# Substitutions in a minibinder against a bacterial DUF4357 domain-containing protein

Target sequence: MLQEFIGNARLLVNTLGYKSFDTLEESSVGQQDEPTCFFIKTAKGADARGLVVADGFAVLKGSAIAASVVPSMAKSLSRLRDSLFEKGIVDAEFHFVKDHIFTSPSLAASVVLGRNANGRAVWKTAGNRALRDVEEDGLA

Starting minibinder (63 residues): MSYLELLQMIFKAFDNDKNYEEKAKEVERAIKEFMKENPDEEAEDLWSLFKQMKKMYEEENSQ

The site on the target comprised a helical stretch from K75 to L80 with the adjoining A74, the segment from T103 to S110, the N116–N118 loop, and the helical residues R120, R132 and L139. It mixed hydrophobic, polar and positively charged side chains.

All structures and binding effects described here were computed, not measured. Each variant was made from the best design so far and compared with it. The starting design could not be placed on the target with confidence.

## Y3→E/Q8→E

Our model estimated that Y3→E/Q8→E boosted binding greatly, and both substitutions were kept. The binder now had a defined pose. In its first helix, E3 lay against target S76 and formed a salt bridge with R79, while E8 rested on target T103. Added negative charge plausibly suited this basic site, though neither substitution was tested alone.

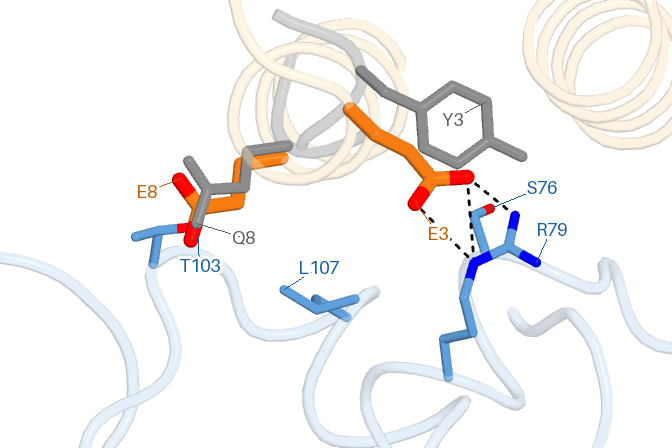
Y3→E/Q8→E near target S76, R79, T103 and L107, with old side chains gray, new ones orange and target residues blue. Throughout, dashed lines are the polar contacts of just the one model drawn; the description keeps to bonds found in a majority of the models.

## Q52→T

The Q52→T variant, modelled in complex with the target, was seemingly no different as a binder, so Q52 stayed. In the third helix, glutamine had hydrogen-bonded to target N116, which the shorter threonine only grazed. A new salt bridge between binder E41 and target K75 may have offset that loss.

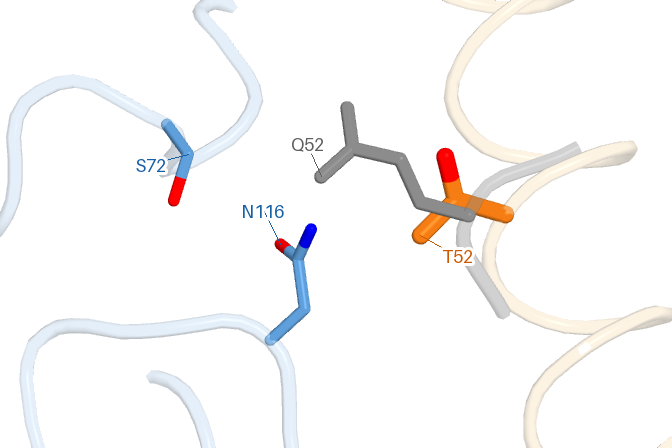
Q52→T beside target S72 and N116.

## F14→A

It seemed that F14→A left predicted affinity much higher, and it was carried forward. F14, in the first helix, had only brushed target N118, and alanine made no lasting contact. Binder F11 also lost touch with target L77, so the contacts did not explain the gain. Removing a bulky, little-used ring may have let the helix settle better.

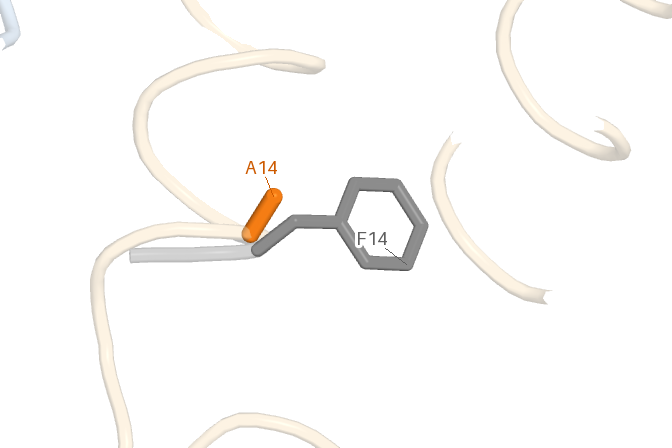
F14→A, with no target residue close enough to be drawn.

## D15→E/N61→S

D15→E/N61→S appeared to impair modelled binding severely and was dropped. D15, in the first helix, had hydrogen-bonded to target S104 and S106, including the S106 backbone, while nestling against P105, S106 and R120. Glutamate kept the bonds but lost the close fit, perhaps because it was too long. S61 gave up a marginal contact with target R132. Binder D17 also lost its salt bridge to R120, and D45 its hydrogen bond to S76, despite some new hydrophobic contacts elsewhere.

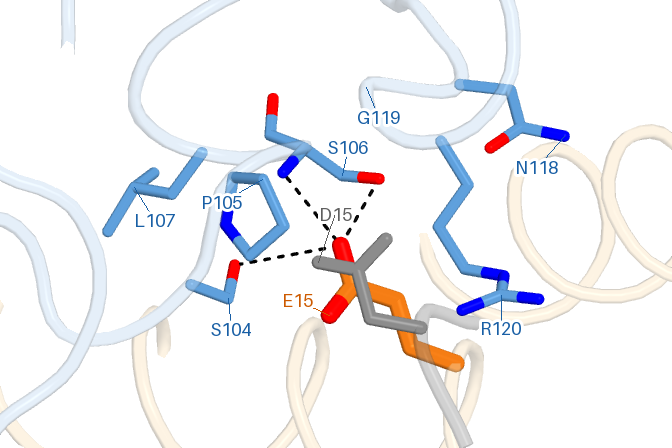
D15→E among target S104, P105, S106 and R120.

## D17→M/N61→K

Our model estimated that D17→M/N61→K strengthened binding, and the pair was kept. Binder loop residue D17 had formed a salt bridge with target R120 but also sat near the like-charged E136. Methionine lay against R120 without that repulsion, and binder E60 took up a salt bridge to the arginine. Binder L4 also reached target L80. K61 made no steady contact, so its share of the gain was unclear.

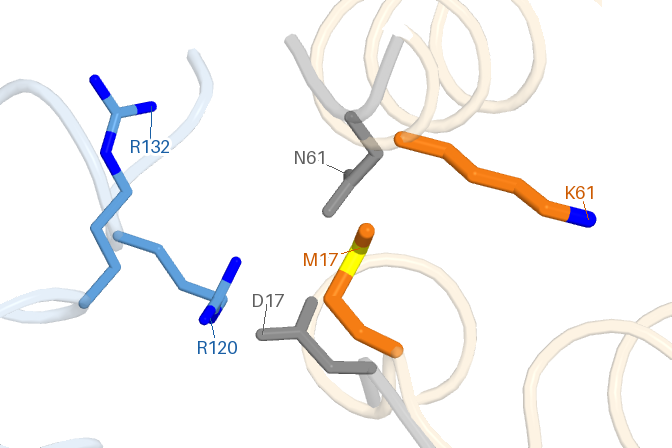
D17→M/N61→K with target R120 and R132.

## L7→Y/E60→D

Modelled with the target, the L7→Y/E60→D variant was seemingly a far weaker binder and was discarded. L7, in the first helix, had fitted among target S76, L77, L80 and L107. Tyrosine reached A74 and hydrogen-bonded to N116 but abandoned L80 and L107. In the third helix, D60 kept the salt bridges to target R120 and R132 but lost the hydrogen bond to N118. Either change could have been costly.

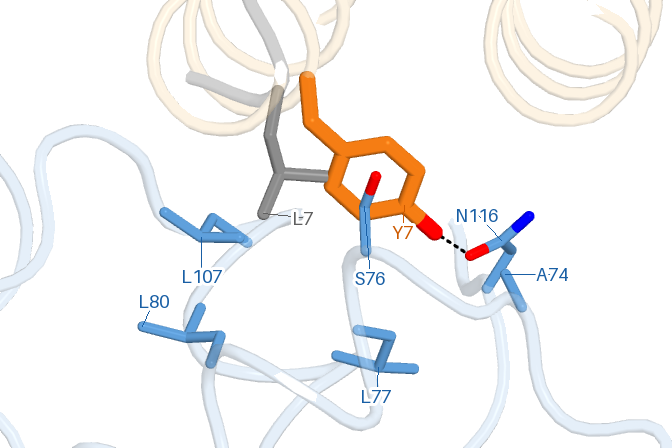
L7→Y near target A74, S76, L77, L80, L107 and N116.

## E60→N

It seemed that E60→N left predicted affinity lower, so glutamate stayed. Asparagine still hydrogen-bonded to target N118 and touched R120, but a neutral amide could not form the salt bridges to R120 and R132. This lone substitution suggested that the charge at position 60 mattered.

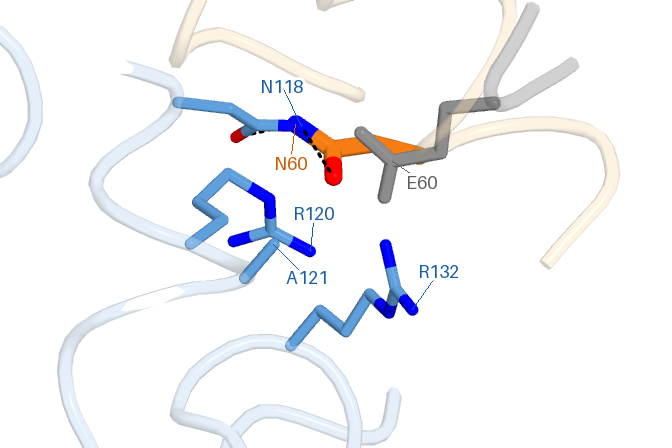
E60→N with target N118, R120 and R132.

## Q52→S/E60→A

Q52→S/E60→A appeared to weaken computed binding sharply and was rejected. Serine preserved the hydrogen bond to target N116. Alanine lost the salt bridges to R120 and R132 and the hydrogen bond to N118, making it the likelier cause.

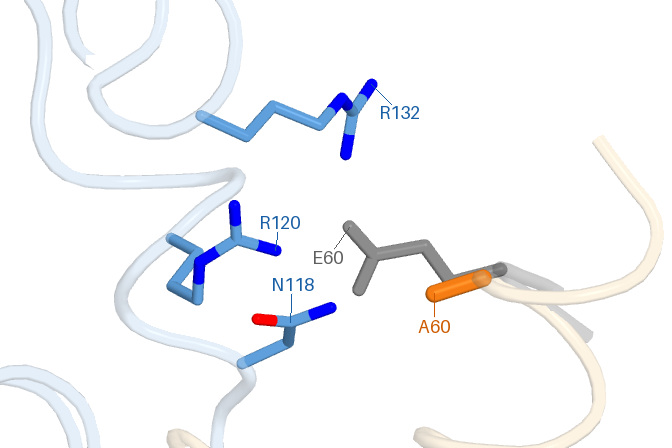
E60→A with target N118, R120 and R132.

## E41→S/E60→A

Our model estimated that E41→S/E60→A diminished binding greatly, and it was not kept. A60 again only skimmed target N118, while S41, in the third helix, lost the salt bridge to target K75. A new bridge from binder E42 to target R79 evidently did not compensate.

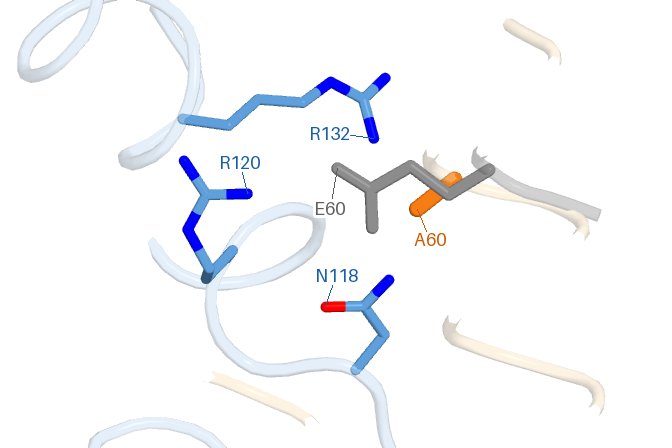
E60→A, from the E41→S/E60→A variant, beside target N118, R120 and R132.

## E8→D/M17→E

The modelled E8→D/M17→E variant was seemingly a much weaker binder and was set aside. On paper it looked attractive: D8 added a hydrogen bond to target T103, and E17 formed salt bridges with R120 and R132. However, binder E60 lost its bridge to R120, and L4 left target L80. The acids at 17 and 60 may have competed for the same arginine.

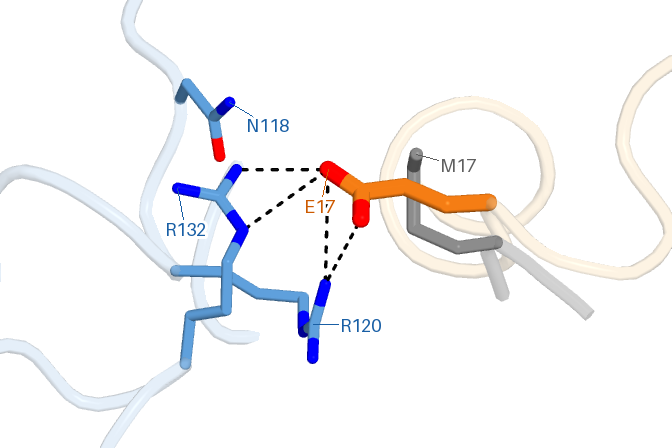
M17→E with target N118, R120 and R132.

## L7→Q/L46→M

It seemed that L7→Q/L46→M left predicted affinity far lower, and both leucines stayed. Glutamine hydrogen-bonded to target S76 and still met L107, but lost L77 and L80. A polar amide probably suited this hydrophobic patch poorly. M46, in the third helix, had only the same faint contact with S76 as leucine.

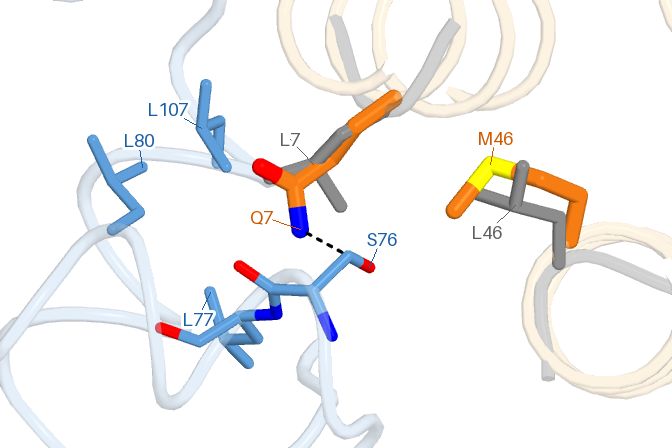
L7→Q/L46→M near target S76, L77, L80 and L107.

## E42→H/E60→H

E42→H/E60→H appeared to impair modelled binding heavily and was dropped. H42, in the third helix, leaned on target R79, which glutamate had hardly reached. H60 rested against R132 but lost the salt bridges and the N118 hydrogen bond. Largely neutral histidines were probably poor partners for arginines.

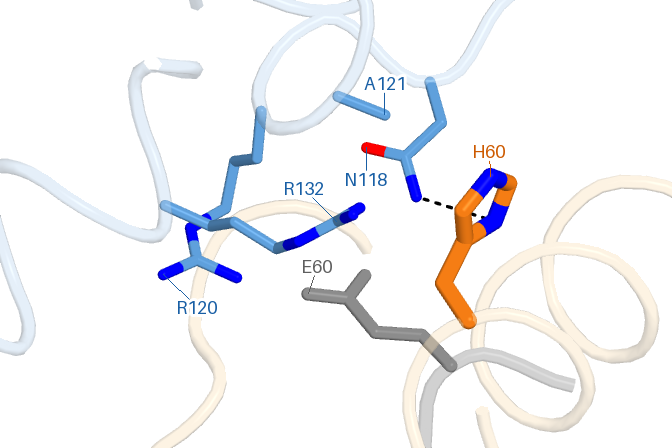
E60→H with target N118, R120 and R132.

## M17→P/Q52→D

Our model estimated that M17→P/Q52→D improved binding, and both were carried forward. Proline kept the contact with target R120, aspartate kept the hydrogen bond to N116, and binder L49 newly met N116. Proline may have stiffened the loop, or the shorter, acidic residue at 52 may have fitted better. The variant did not separate these possibilities.

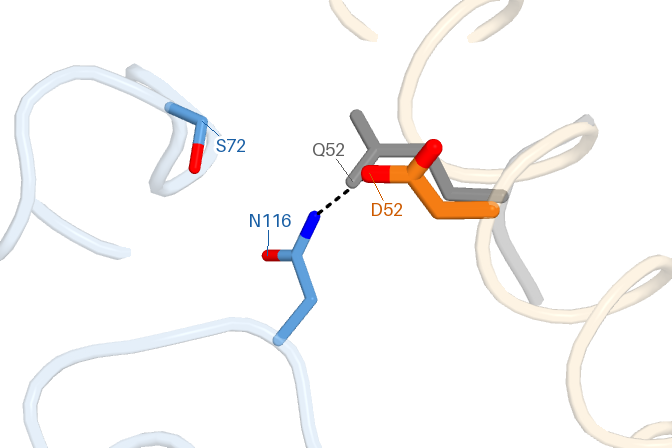
Q52→D beside target S72 and N116.

## L4→M/F11→I

In the modelled complex, the L4→M/F11→I variant was seemingly a far weaker binder, so it was rejected. Within the first helix, M4 still touched target L80. F11 had spanned target L77, S106, L107 and S110, whereas isoleucine reached only S106 and L107. Binder L7, E8 and D15 also lost contacts, suggesting that the aromatic ring had helped seat the whole helix.

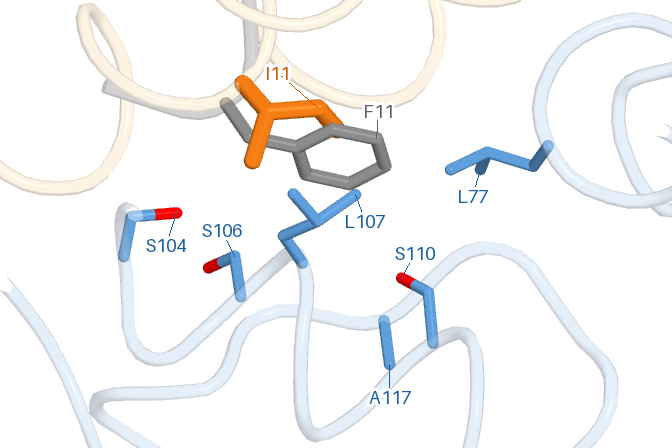
F11→I among target L77, S106, L107 and S110.

## L49→S/E60→G

It seemed that L49→S/E60→G left predicted affinity much lower, and it was discarded. L49, in the third helix, had covered target A74 and N116, whereas serine offered only a hydrogen bond to N116. Glycine lost the polar interactions with N118, R120 and R132, and may also have loosened the helix.

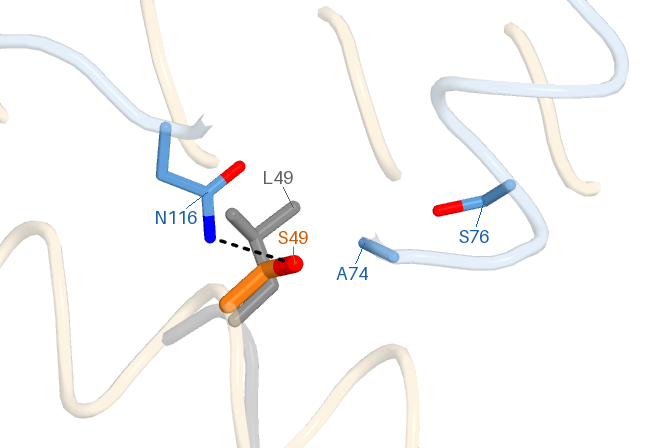
L49→S with target A74, S76 and N116.

## L46→E

L46→E appeared to reduce computed binding drastically, so leucine stayed. Both side chains only grazed target S76, although binder F11 lost its contact with target L77. Direct contacts explained little. L46 may have supported the binder's own helical packing, which a charge would disturb.

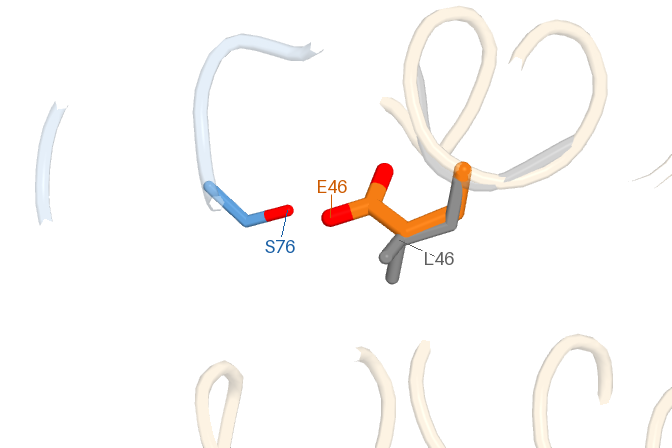
L46→E beside target S76.

## D15→S/L46→F

Our model estimated that D15→S/L46→F diminished binding markedly, and it was not kept. Serine lost the entire D15 network with target S104, P105, S106 and R120. F46 pressed more closely on target S76, but binder F11 slipped from S110 and P17 from R120. The missing aspartate was a likely cause, though the bulkier F46 could have contributed.

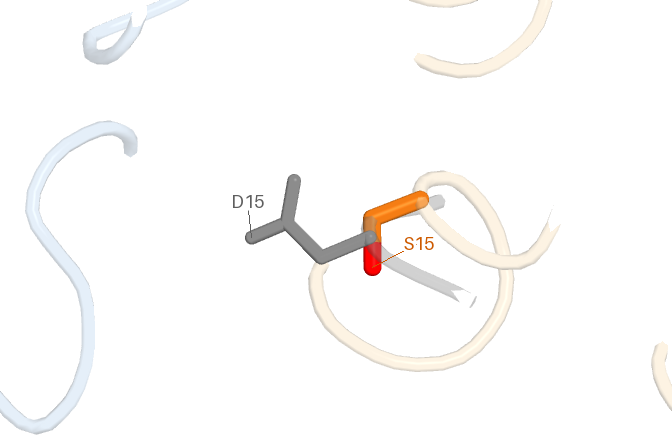
D15→S, with the old binder laid onto the new pose and no target residue close enough to be drawn.

## D15→E/P17→G

The D15→E/P17→G variant was seemingly a much weaker binder when modelled, and it was dropped. It had no reliable pose, so its contacts could not be read. Lengthening the side chain that had gripped target S104 and S106, while making the loop beside R120 more flexible, may have unseated this end of the helix.

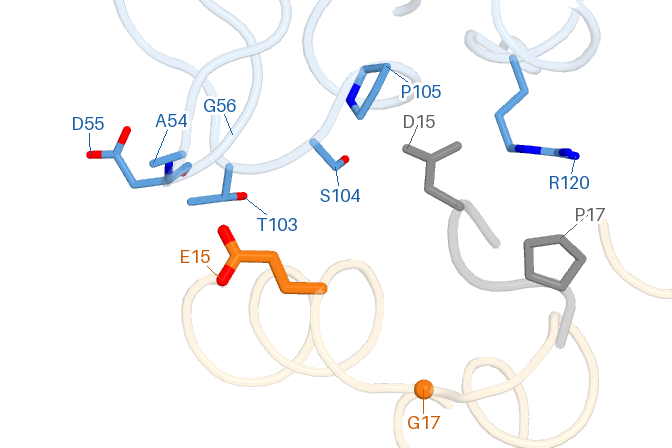
D15→E/P17→G laid onto the earlier design's pose, near target T103, S104, P105 and R120.

## L7→F/E42→P

It seemed that L7→F/E42→P left predicted affinity far lower, and it was rejected. Phenylalanine, like tyrosine, kept target S76 and L77 but missed L80 and L107, suggesting that hydrophobicity without the right shape was insufficient. Binder L4 also left L80. P42 lost a faint contact with target R79 and may have distorted the third helix.

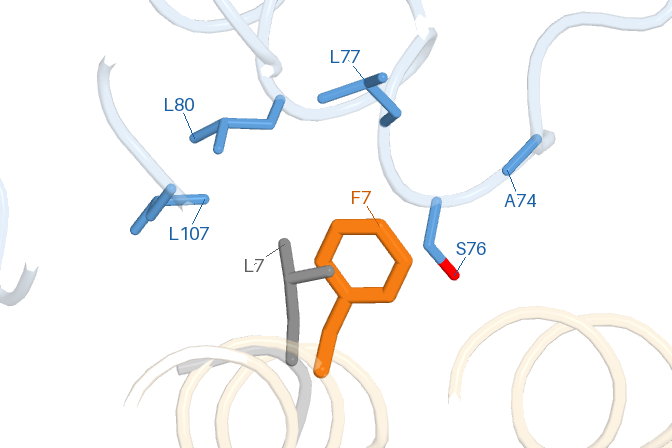
L7→F with target A74, S76, L77, L80 and L107.

## The final design

The best design overall carried Y3→E/Q8→E/F14→A/D17→P/Q52→D/N61→K. It had a confidently modelled interface and was predicted to bind far better than the start.

Final sequence: MSELELLEMIFKAADNPKNYEEKAKEVERAIKEFMKENPDEEAEDLWSLFKDMKKMYEEEKSQ

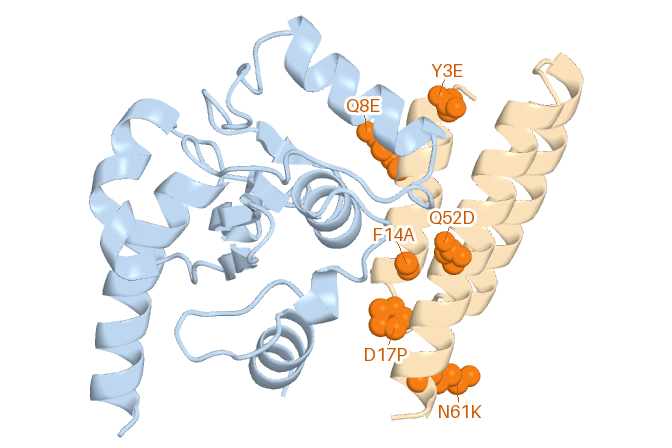
The whole final complex, with the target pale blue, the binder pale orange and side chains that differ from the start as orange spheres.

## What the target wants from a binder

The predictions favored a hydrophobic center on the binder's first helix, with L4, L7 and F11 covering target L77, L80 and L107. Leucine at 7 and an aromatic ring at 11 appeared to fit best, although their replacements always came with another substitution. L49 and M56 on the third helix extended the contact over target A74 and N116–N118.

Around that center, the predictions favored precisely placed acids: E3 for target R79, D15 for S104 and S106, D45 for the K75–S76 backbone, D52 for N116, and E60 for N118, R120 and R132. Binder E8 and K12 flanked target T103. A neutral methionine or proline suited position 17, a small residue suited 14, and leucine suited 46.

The models argued against removing the charge at 60 or adding one at 46. Variants that changed the length of the side chain at 15 or 60, put an aromatic or polar residue at 7, or returned an acid to 17 also fared poorly. Extra hydrogen bonds or salt bridges were no assurance of better predicted binding when they came at the expense of existing contacts.